# A minibinder on a thioredoxin family protein

The binder covers a surface of a thioredoxin family protein from Bacteroidota that is formed by a short helix, its flanking loops, and neighbouring strands and loops. Hydrophobic side chains lie among polar groups, with positive charges along the helix.

Target sequence: MEEKEPIVIEMYYTLSCPNCRVFKQLLKDVLPQFGNKFILRMSLANSPRGMIKTMKLGIYAVPALLIDNQIVFKSVPEKAQLIDILEKF

Starting binder, 92 residues in four helices: NLLKRLKRLLKKVKRMKRRMRRFFRRHPGKYARFFYRLMDDMIRFIRRLIRLAKEGEEEEVEELFEEIIENFEEDEEDEEELMEELMELMAQ

Predicted complex (target, then binder):
Amino acid sequence: MEEKEPIVIEMYYTLSCPNCRVFKQLLKDVLPQFGNKFILRMSLANSPRGMIKTMKLGIYAVPALLIDNQIVFKSVPEKAQLIDILEKF
Amino acid sequence: NLLKRLKRLLKKVKRMKRRMRRFFRRHPGKYARFFYRLMDDMIRFIRRLIRLAKEGEEEEVEELFEEIIENFEEDEEDEEELMEELMELMAQ
Repeated sequence: MEEKEPIVIEMYYTLSCPNCRVFKQLLKDVLPQFGNKFILRMSLANSPRGMIKTMKLGIYAVPALLIDNQIVFKSVPEKAQLIDILEKF
Repeated sequence: NLLKRLKRLLKKVKRMKRRMRRFFRRHPGKYARFFYRLMDDMIRFIRRLIRLAKEGEEEEVEELFEEIIENFEEDEEDEEELMEELMELMAQ
């Protein structure tokens, strides 16, 4: 009954980006407390496909976190801020 | 064969950057600076991977290389179509 469509969280990143690694770890620390509610998708920004997507979405810096294709964070949030936002979904 | 594949990818990305640089000079726009930084970041990162592979850090390098290559098209025509779409977006 419950098992329908997990909400997609998408983070745009590059492999050289230290804040991207910090944000990814924060997500790994926080997401398990929400069970199967969310699915994390990591999207490389500096491939041709990633560049197209970042331009269409208006992303000009990494990391950028999206929920339902809307930019929610443009930098690494505090843990409590992330949890508060995720609870509203 | 990892080093050979890395050098091939580096040549591909450099070619992409060169093509976009010619286009950017004719069509300056506010997105072009971000795109240029992303291409330079990829080139510098691949060069770092090549250095690490020569130093013997092959396991870490292979893992990172696979993460990059998953995001590139195997078919040259498909990749060309993406590059054309990107240039059209940059011209807006």

All structures and binding changes here are computed from predicted interfaces, not measured. Each step edits the reference, meaning the best design so far. Residues belong to the binder unless marked as the target's.

## The target's helix and flanking loops

Is the predicted effect of p.Met42Gln/p.Ile68Val/p.Leu82Gly/p.Leu86Arg on affinity positive, negative, or null? Strongly negative. Gln42 hydrogen-bonds to target Asn46, which methionine packed against, and Val68 still meets target Leu15. But Gly82 and Arg86 give up the leucines' hold on target Pro48, Arg49, Met51 and Ile52, and the binder shifts. Uncovering this largely hydrophobic patch probably contributes.

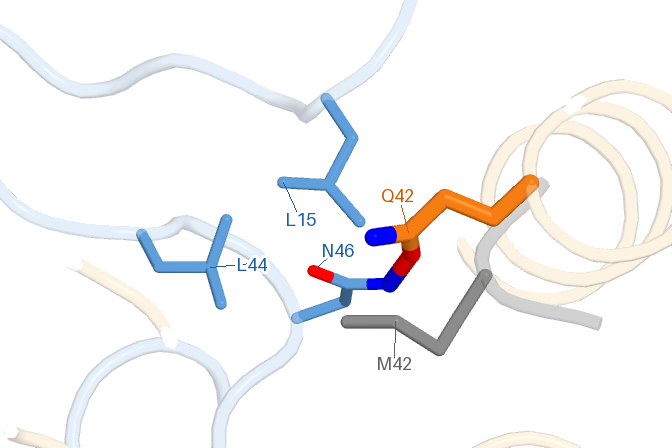
The p.Met42Gln edit near target Leu15, Leu44 and Asn46, with the old side chain gray, the new one orange and target residues blue. The close-ups each come from a single predicted structure, whose polar contacts are dashed; only those that persist from model to model count as bonds in the text.

Compare p.Phe34Tyr/p.Leu38Met/p.Asn71Phe/p.Phe72Pro with the reference: which is predicted to bind more tightly? The reference, by far. Tyr34 adds a hydrogen bond to target Thr54, Met38 reaches target Thr14, and Phe71 moves from target Leu44 to Ser47 and Pro48. Those last two were covered by Phe72, whose replacement makes no lasting contact. Proline removes the ring and may distort helix 3, making it the likeliest culprit.

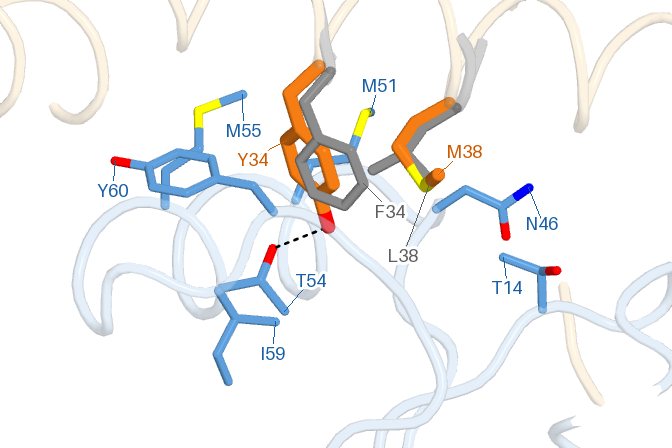
The p.Phe34Tyr/p.Leu38Met edits near target Thr14, Asn46, Met51, Thr54 and Tyr60.

Say we engineer p.Met39His/p.Leu82Tyr/p.Met83Ile/p.Leu89Trp into the binder. Gain, loss, or no real change in predicted binding? Loss. His39 stays on target Met51, but Ile83 leaves target Pro48. Tyr82 trades target Arg49 for Met51, and Trp89 trades target Ile52 for Met55. The larger rings may fit less well between helix 4 and the target.

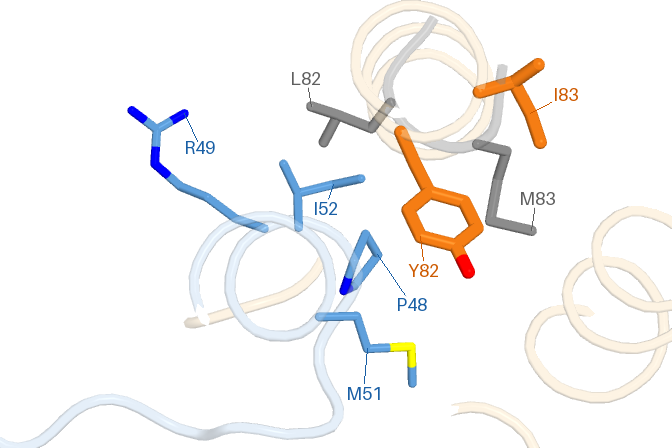
The p.Leu82Tyr/p.Met83Ile edits near target Pro48, Arg49, Met51 and Ile52.

## Helix 2 and its neighbours

Is p.Met16Arg/p.Met39Gly/p.Asp41Pro/p.Leu64Ile a gain or a loss for modelled binding? Seemingly a large loss. Arg16 still meets target Pro48, and position 64 had little contact to lose. Gly39, however, leaves target Met51, and Pro41 cannot make aspartate's hydrogen bonds to target Ser16 and Asn46. Glycine and proline both tend to destabilize helices, which may explain why the binder shifts.

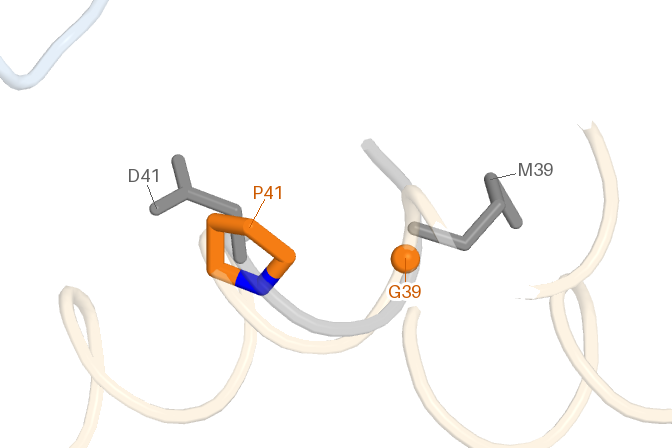
The p.Asp41Pro/p.Met39Gly edits, with the old binder laid onto the new pose and no target residue near enough to draw.

Is p.Tyr31Asn/p.Leu38Met/p.Asp41Glu predicted to be a stronger binder than the reference? Yes, stronger, and it becomes the reference. Asn31 keeps tyrosine's contacts with target Met55 and Tyr60, including the hydrogen bond to the latter. Met38 stays on target Asn46 and Met51 and adds a backbone hydrogen bond to Asn46. The longer Glu41 bonds to target Thr14 and Ser16 instead of Ser16 and Asn46. Its reach may suit this loop, though no edit can be credited alone.

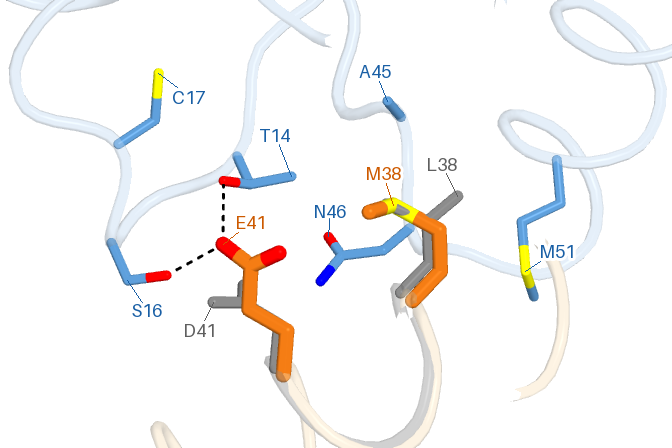
The p.Leu38Met/p.Asp41Glu edits near target Thr14, Ser16, Asn46 and Met51.

## The target's strands and charged rim

Does p.Glu67Ile/p.Asn71Lys/p.Glu73Ala/p.Glu85Asn strengthen or weaken the modelled complex? Weakens it. Ile67 cannot make glutamate's hydrogen bond to target Tyr13, and Lys71 keeps target Leu44 but loses Ser47. Ala73 and Asn85 drop the salt bridges to target Arg49 and Lys56, although Asp75 picks up Arg49. Removing acids and adding lysine probably suits this positive rim poorly.

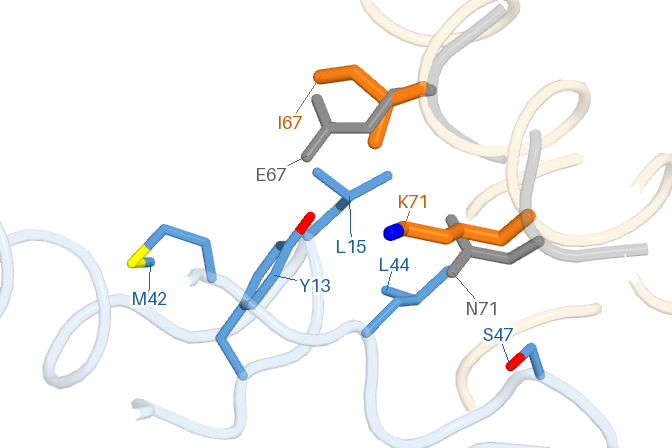
The p.Asn71Lys/p.Glu67Ile edits near target Tyr13, Leu15, Leu44 and Ser47.

Is the computed effect of p.Glu41Gly/p.Glu67Asp/p.Leu82Phe on affinity positive, negative, or null? Negative, by a wide margin. Gly41 loses the hydrogen bonds to target Thr14 and Ser16, and the shorter Asp67 only grazes target Tyr13 and Leu15. Phe82 keeps target Pro48 and Ile52 but not Arg49. The lost polar anchors are a plausible cause, and position 67 seems to need length as well as charge.

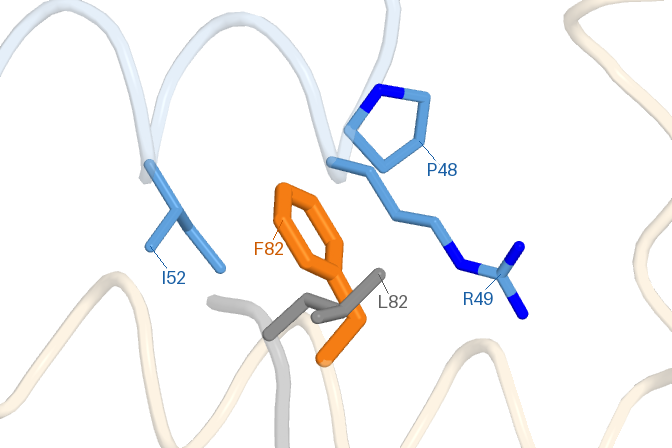
The p.Leu82Phe edit near target Pro48, Arg49 and Ile52.

Which should bind more tightly in the model, p.Lys30Trp/p.Asn71Trp/p.Leu89Val or the reference? The reference. Trp71 extends asparagine's footprint onto target Met42 and Ser43, but Trp30 swaps target Tyr60 for Met55, and the shorter Val89 misses target Ile52. Asn31 and Phe34 also come off target Met55. Wider coverage of the strand apparently does not offset the changes around the target's helix.

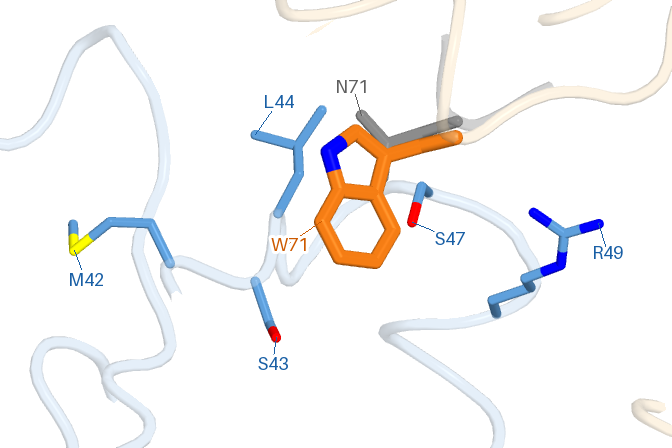
The p.Asn71Trp edit near target Met42, Ser43, Leu44 and Ser47.

Say we introduce p.Phe45Ile/p.Ile68His/p.Glu73Ala. Does predicted binding rise, fall, or hold? It falls sharply. Ile45 keeps target Leu15 but loses Ser16, while His68 stays on Leu15 and adds a hydrogen bond to target Tyr13. Asp78 takes over the salt bridge from position 73 to target Arg49. Farther off, Lys30 and Asn31 lose their contact and hydrogen bond, respectively, with target Tyr60. Target Leu15 may prefer its earlier, more hydrophobic cover.

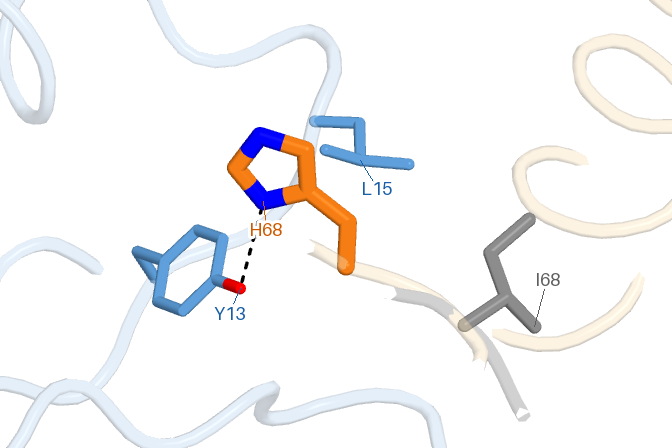
The p.Ile68His edit near target Tyr13 and Leu15, with the old binder laid onto the new pose.

## Along the target's helix

Would you call p.Asn31Ile/p.Phe35Ile/p.Leu82Gln a gain or a loss for predicted binding? Seemingly a loss. Ile31 still packs against target Met55 and Tyr60 but has no polar group to bond with the tyrosine. Ile35 moves from target Met51 to Met55, and Gln82 loses target Arg49. The missing hydrogen bond and thinner cover on target Met51 may both matter.

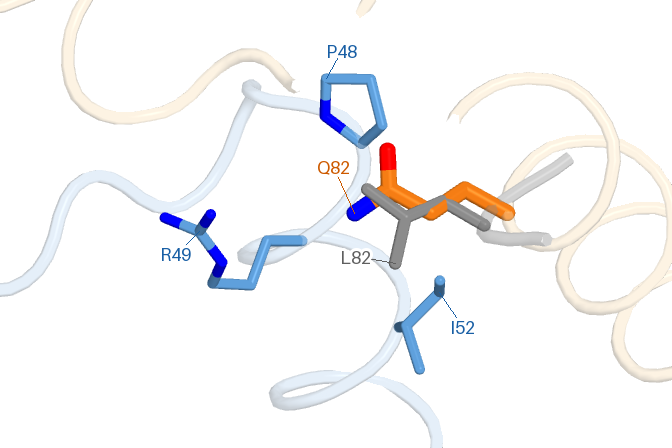
The p.Leu82Gln edit near target Pro48, Arg49 and Ile52.

Does p.Lys30Leu/p.Phe72Met/p.Leu82Phe/p.Leu89Glu make a stronger binder in the model? No, a much weaker one. Leu30 leaves target Tyr60, and Phe82 again loses target Arg49. Glu89 keeps target Lys56 but abandons Ile52 and Met55, which are poor partners for a charge. Met72 touches target Ser47 and Pro48 as phenylalanine did, so any cost of losing the ring is not evident from its contacts.

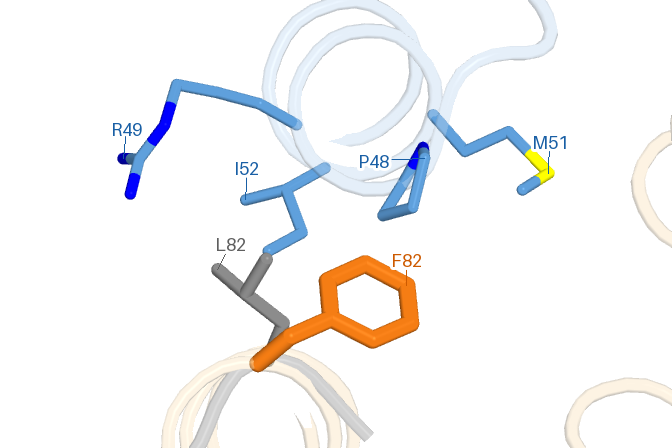
The p.Leu82Phe edit near target Pro48, Arg49, Met51 and Ile52.

Does p.Phe34Glu/p.Glu41Lys/p.Leu86Trp strengthen or weaken the predicted complex? Weakens it greatly, and the binder cannot be placed reliably, so the new contacts are unknown. Glu34 puts a charge where a ring lay on target Thr54, Met55 and Tyr60. Lys41 reverses the charge facing target Thr14 and Ser16, and Trp86 may overfill leucine's place among target Pro48, Met51, Ile52 and Met55.

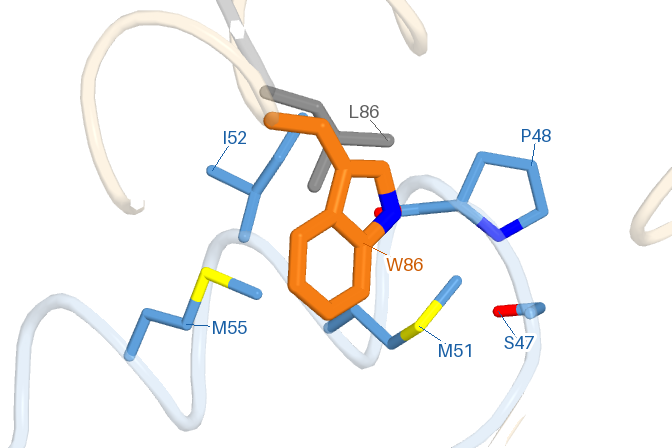
The p.Leu86Trp edit near target Pro48, Met51, Ile52 and Met55, with the variant laid onto the earlier design's pose.

## Around target Ser16 and Pro48

Is the expected effect of p.Met16Ile/p.Glu41His/p.Phe72His on affinity positive, negative, or null? Strongly negative. Ile16 retains only a faint contact with target Pro48. His41 loses glutamate's hydrogen bonds and merely brushes target Asn46, to which Met38 also loses its backbone bond. His72 stays on target Ser47 and Pro48, but its smaller, polar ring is probably a poorer partner for proline.

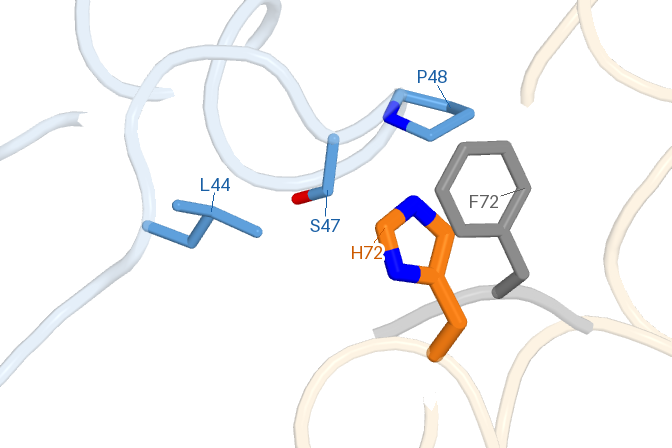
The p.Phe72His edit near target Leu44, Ser47 and Pro48.

Compare p.Asn31Phe/p.Phe45Met/p.Phe72Leu with the reference: which has the tighter modelled binding? The reference, by a long way. Phe31 touches target Tyr60 without a hydrogen bond and leaves target Met55. Met45 loses target Ser16, and Leu72 loses target Pro48. Both replacements are hydrophobic, which suggests that the broad, flat shape of phenylalanine matters at 45 and 72.

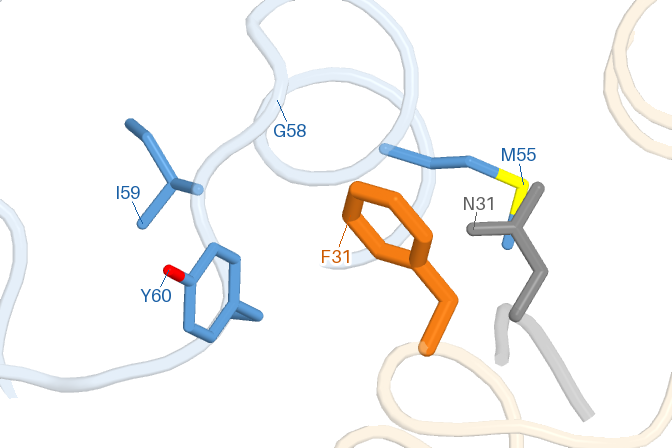
The p.Asn31Phe edit near target Met55, Ile59 and Tyr60.

## Around target Met55 and Tyr60

Say we build in p.Phe34Met/p.Leu82Phe/p.Glu85Asp/p.Leu86Met. Gain, loss, or no real change in computed binding? No real change, so the reference stays. Met34 trades target Thr54 for Ile59, and Phe82 picks up target Met51 as Met86 withdraws from it and from Pro48. Asp85 loses the salt bridge to target Lys56. Hydrophobic side chains seem able to share out this surface, and neither Phe82 nor the lost bridge is necessarily costly.

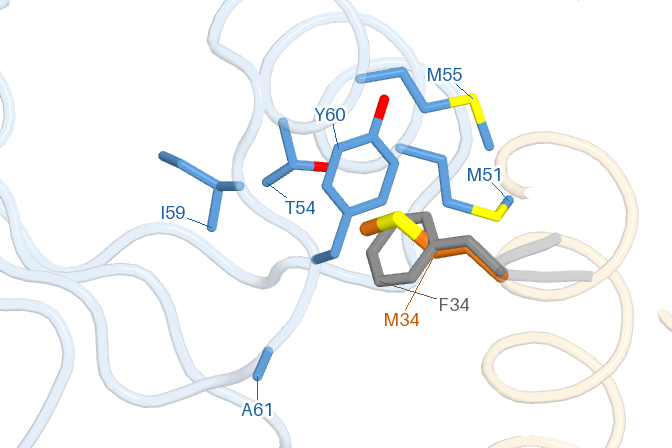
The p.Phe34Met edit near target Thr54, Met55, Ile59 and Tyr60.

Is p.Phe45Asn/p.Leu64Met/p.Glu85Leu a gain or a loss for predicted binding? Seemingly a heavy loss. Asn45 hydrogen-bonds to target Ser16 but offers target Leu15 a small polar group in place of a ring. Met64 loses a marginal contact with Leu15, and Leu85 exchanges its salt bridge for packing on target Met55 and Lys56. The previous step tolerated losing that bridge, so position 45 is the likelier cause.

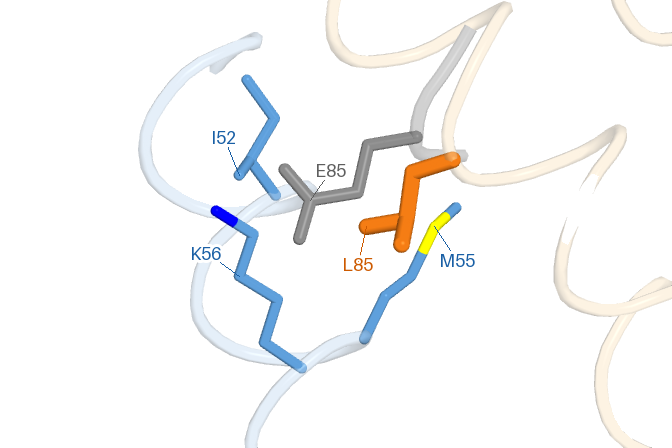
The p.Glu85Leu edit near target Ile52, Met55 and Lys56, with the old binder laid onto the new pose.

Is p.Lys30Arg/p.Phe34Tyr/p.Asn71Phe/p.Leu82Thr a stronger predicted binder than the reference? Yes, stronger, and its edits are kept. Arg30 stays on target Tyr60, while Tyr34 adds packing on target Met51 and a hydrogen bond to Thr54. Phe71 lies on target Ser43 and Leu44, leaving Ser47 to Phe72. The small Thr82 touches only target Pro48, and Glu74 replaces Glu73 opposite target Arg49. Tyr34 and Phe71 also appeared in the second step, which strengthens the suspicion of Pro72 there, though the designs differ elsewhere too.

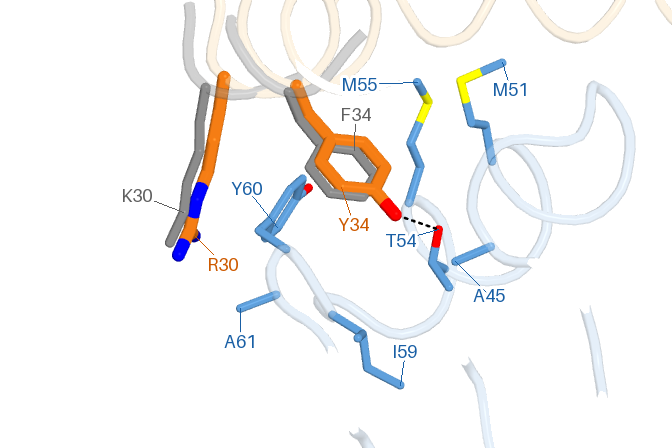
The p.Phe34Tyr/p.Lys30Arg edits near target Met51, Thr54, Met55 and Tyr60.

## What this target wants

The best design overall carries p.Lys30Arg/p.Tyr31Asn/p.Phe34Tyr/p.Leu38Met/p.Asp41Glu/p.Asn71Phe/p.Leu82Thr. Its interface is modelled with confidence, and it is predicted to bind better than the starting design.

Final sequence: NLLKRLKRLLKKVKRMKRRMRRFFRRHPGRNARYFYRMMDEMIRFIRRLIRLAKEGEEEEVEELFEEIIEFFEEDEEDEEETMEELMELMAQ

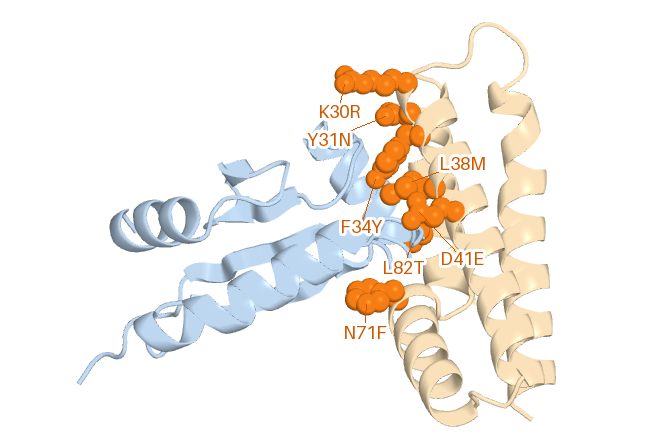
The whole final complex, with the target pale blue, the binder pale orange and side chains that differ from the start as orange spheres.

Because edits always came in groups, preferences at single positions are inferences. The predictions favor hydrophobic cover on the target's helix: Phe35, Met38 and Met39 on target Met51, and Leu86 and Leu89 on target Ile52 and Met55. They also favor Phe45 over target Leu15 and Phe72 over target Ser47 and Pro48, since every variant replacing either ring has much weaker predicted binding.

Around this core, they favor polar groups with the reach to hydrogen-bond: Glu41 to target Thr14, Glu67 to target Tyr13, Tyr34 to target Thr54 and Asn31 to target Tyr60. The best design also keeps a long basic side chain at 30, a ring at 71 against the target's strand, and acids facing target Arg49 and Lys56, though the individual salt bridges look negotiable. Position 82 need not be large.

The predictions argue against glycine or proline in the interface helices, charges at 34, 86 or 89, tryptophan at 86 or 89, and giving up the acid at 41.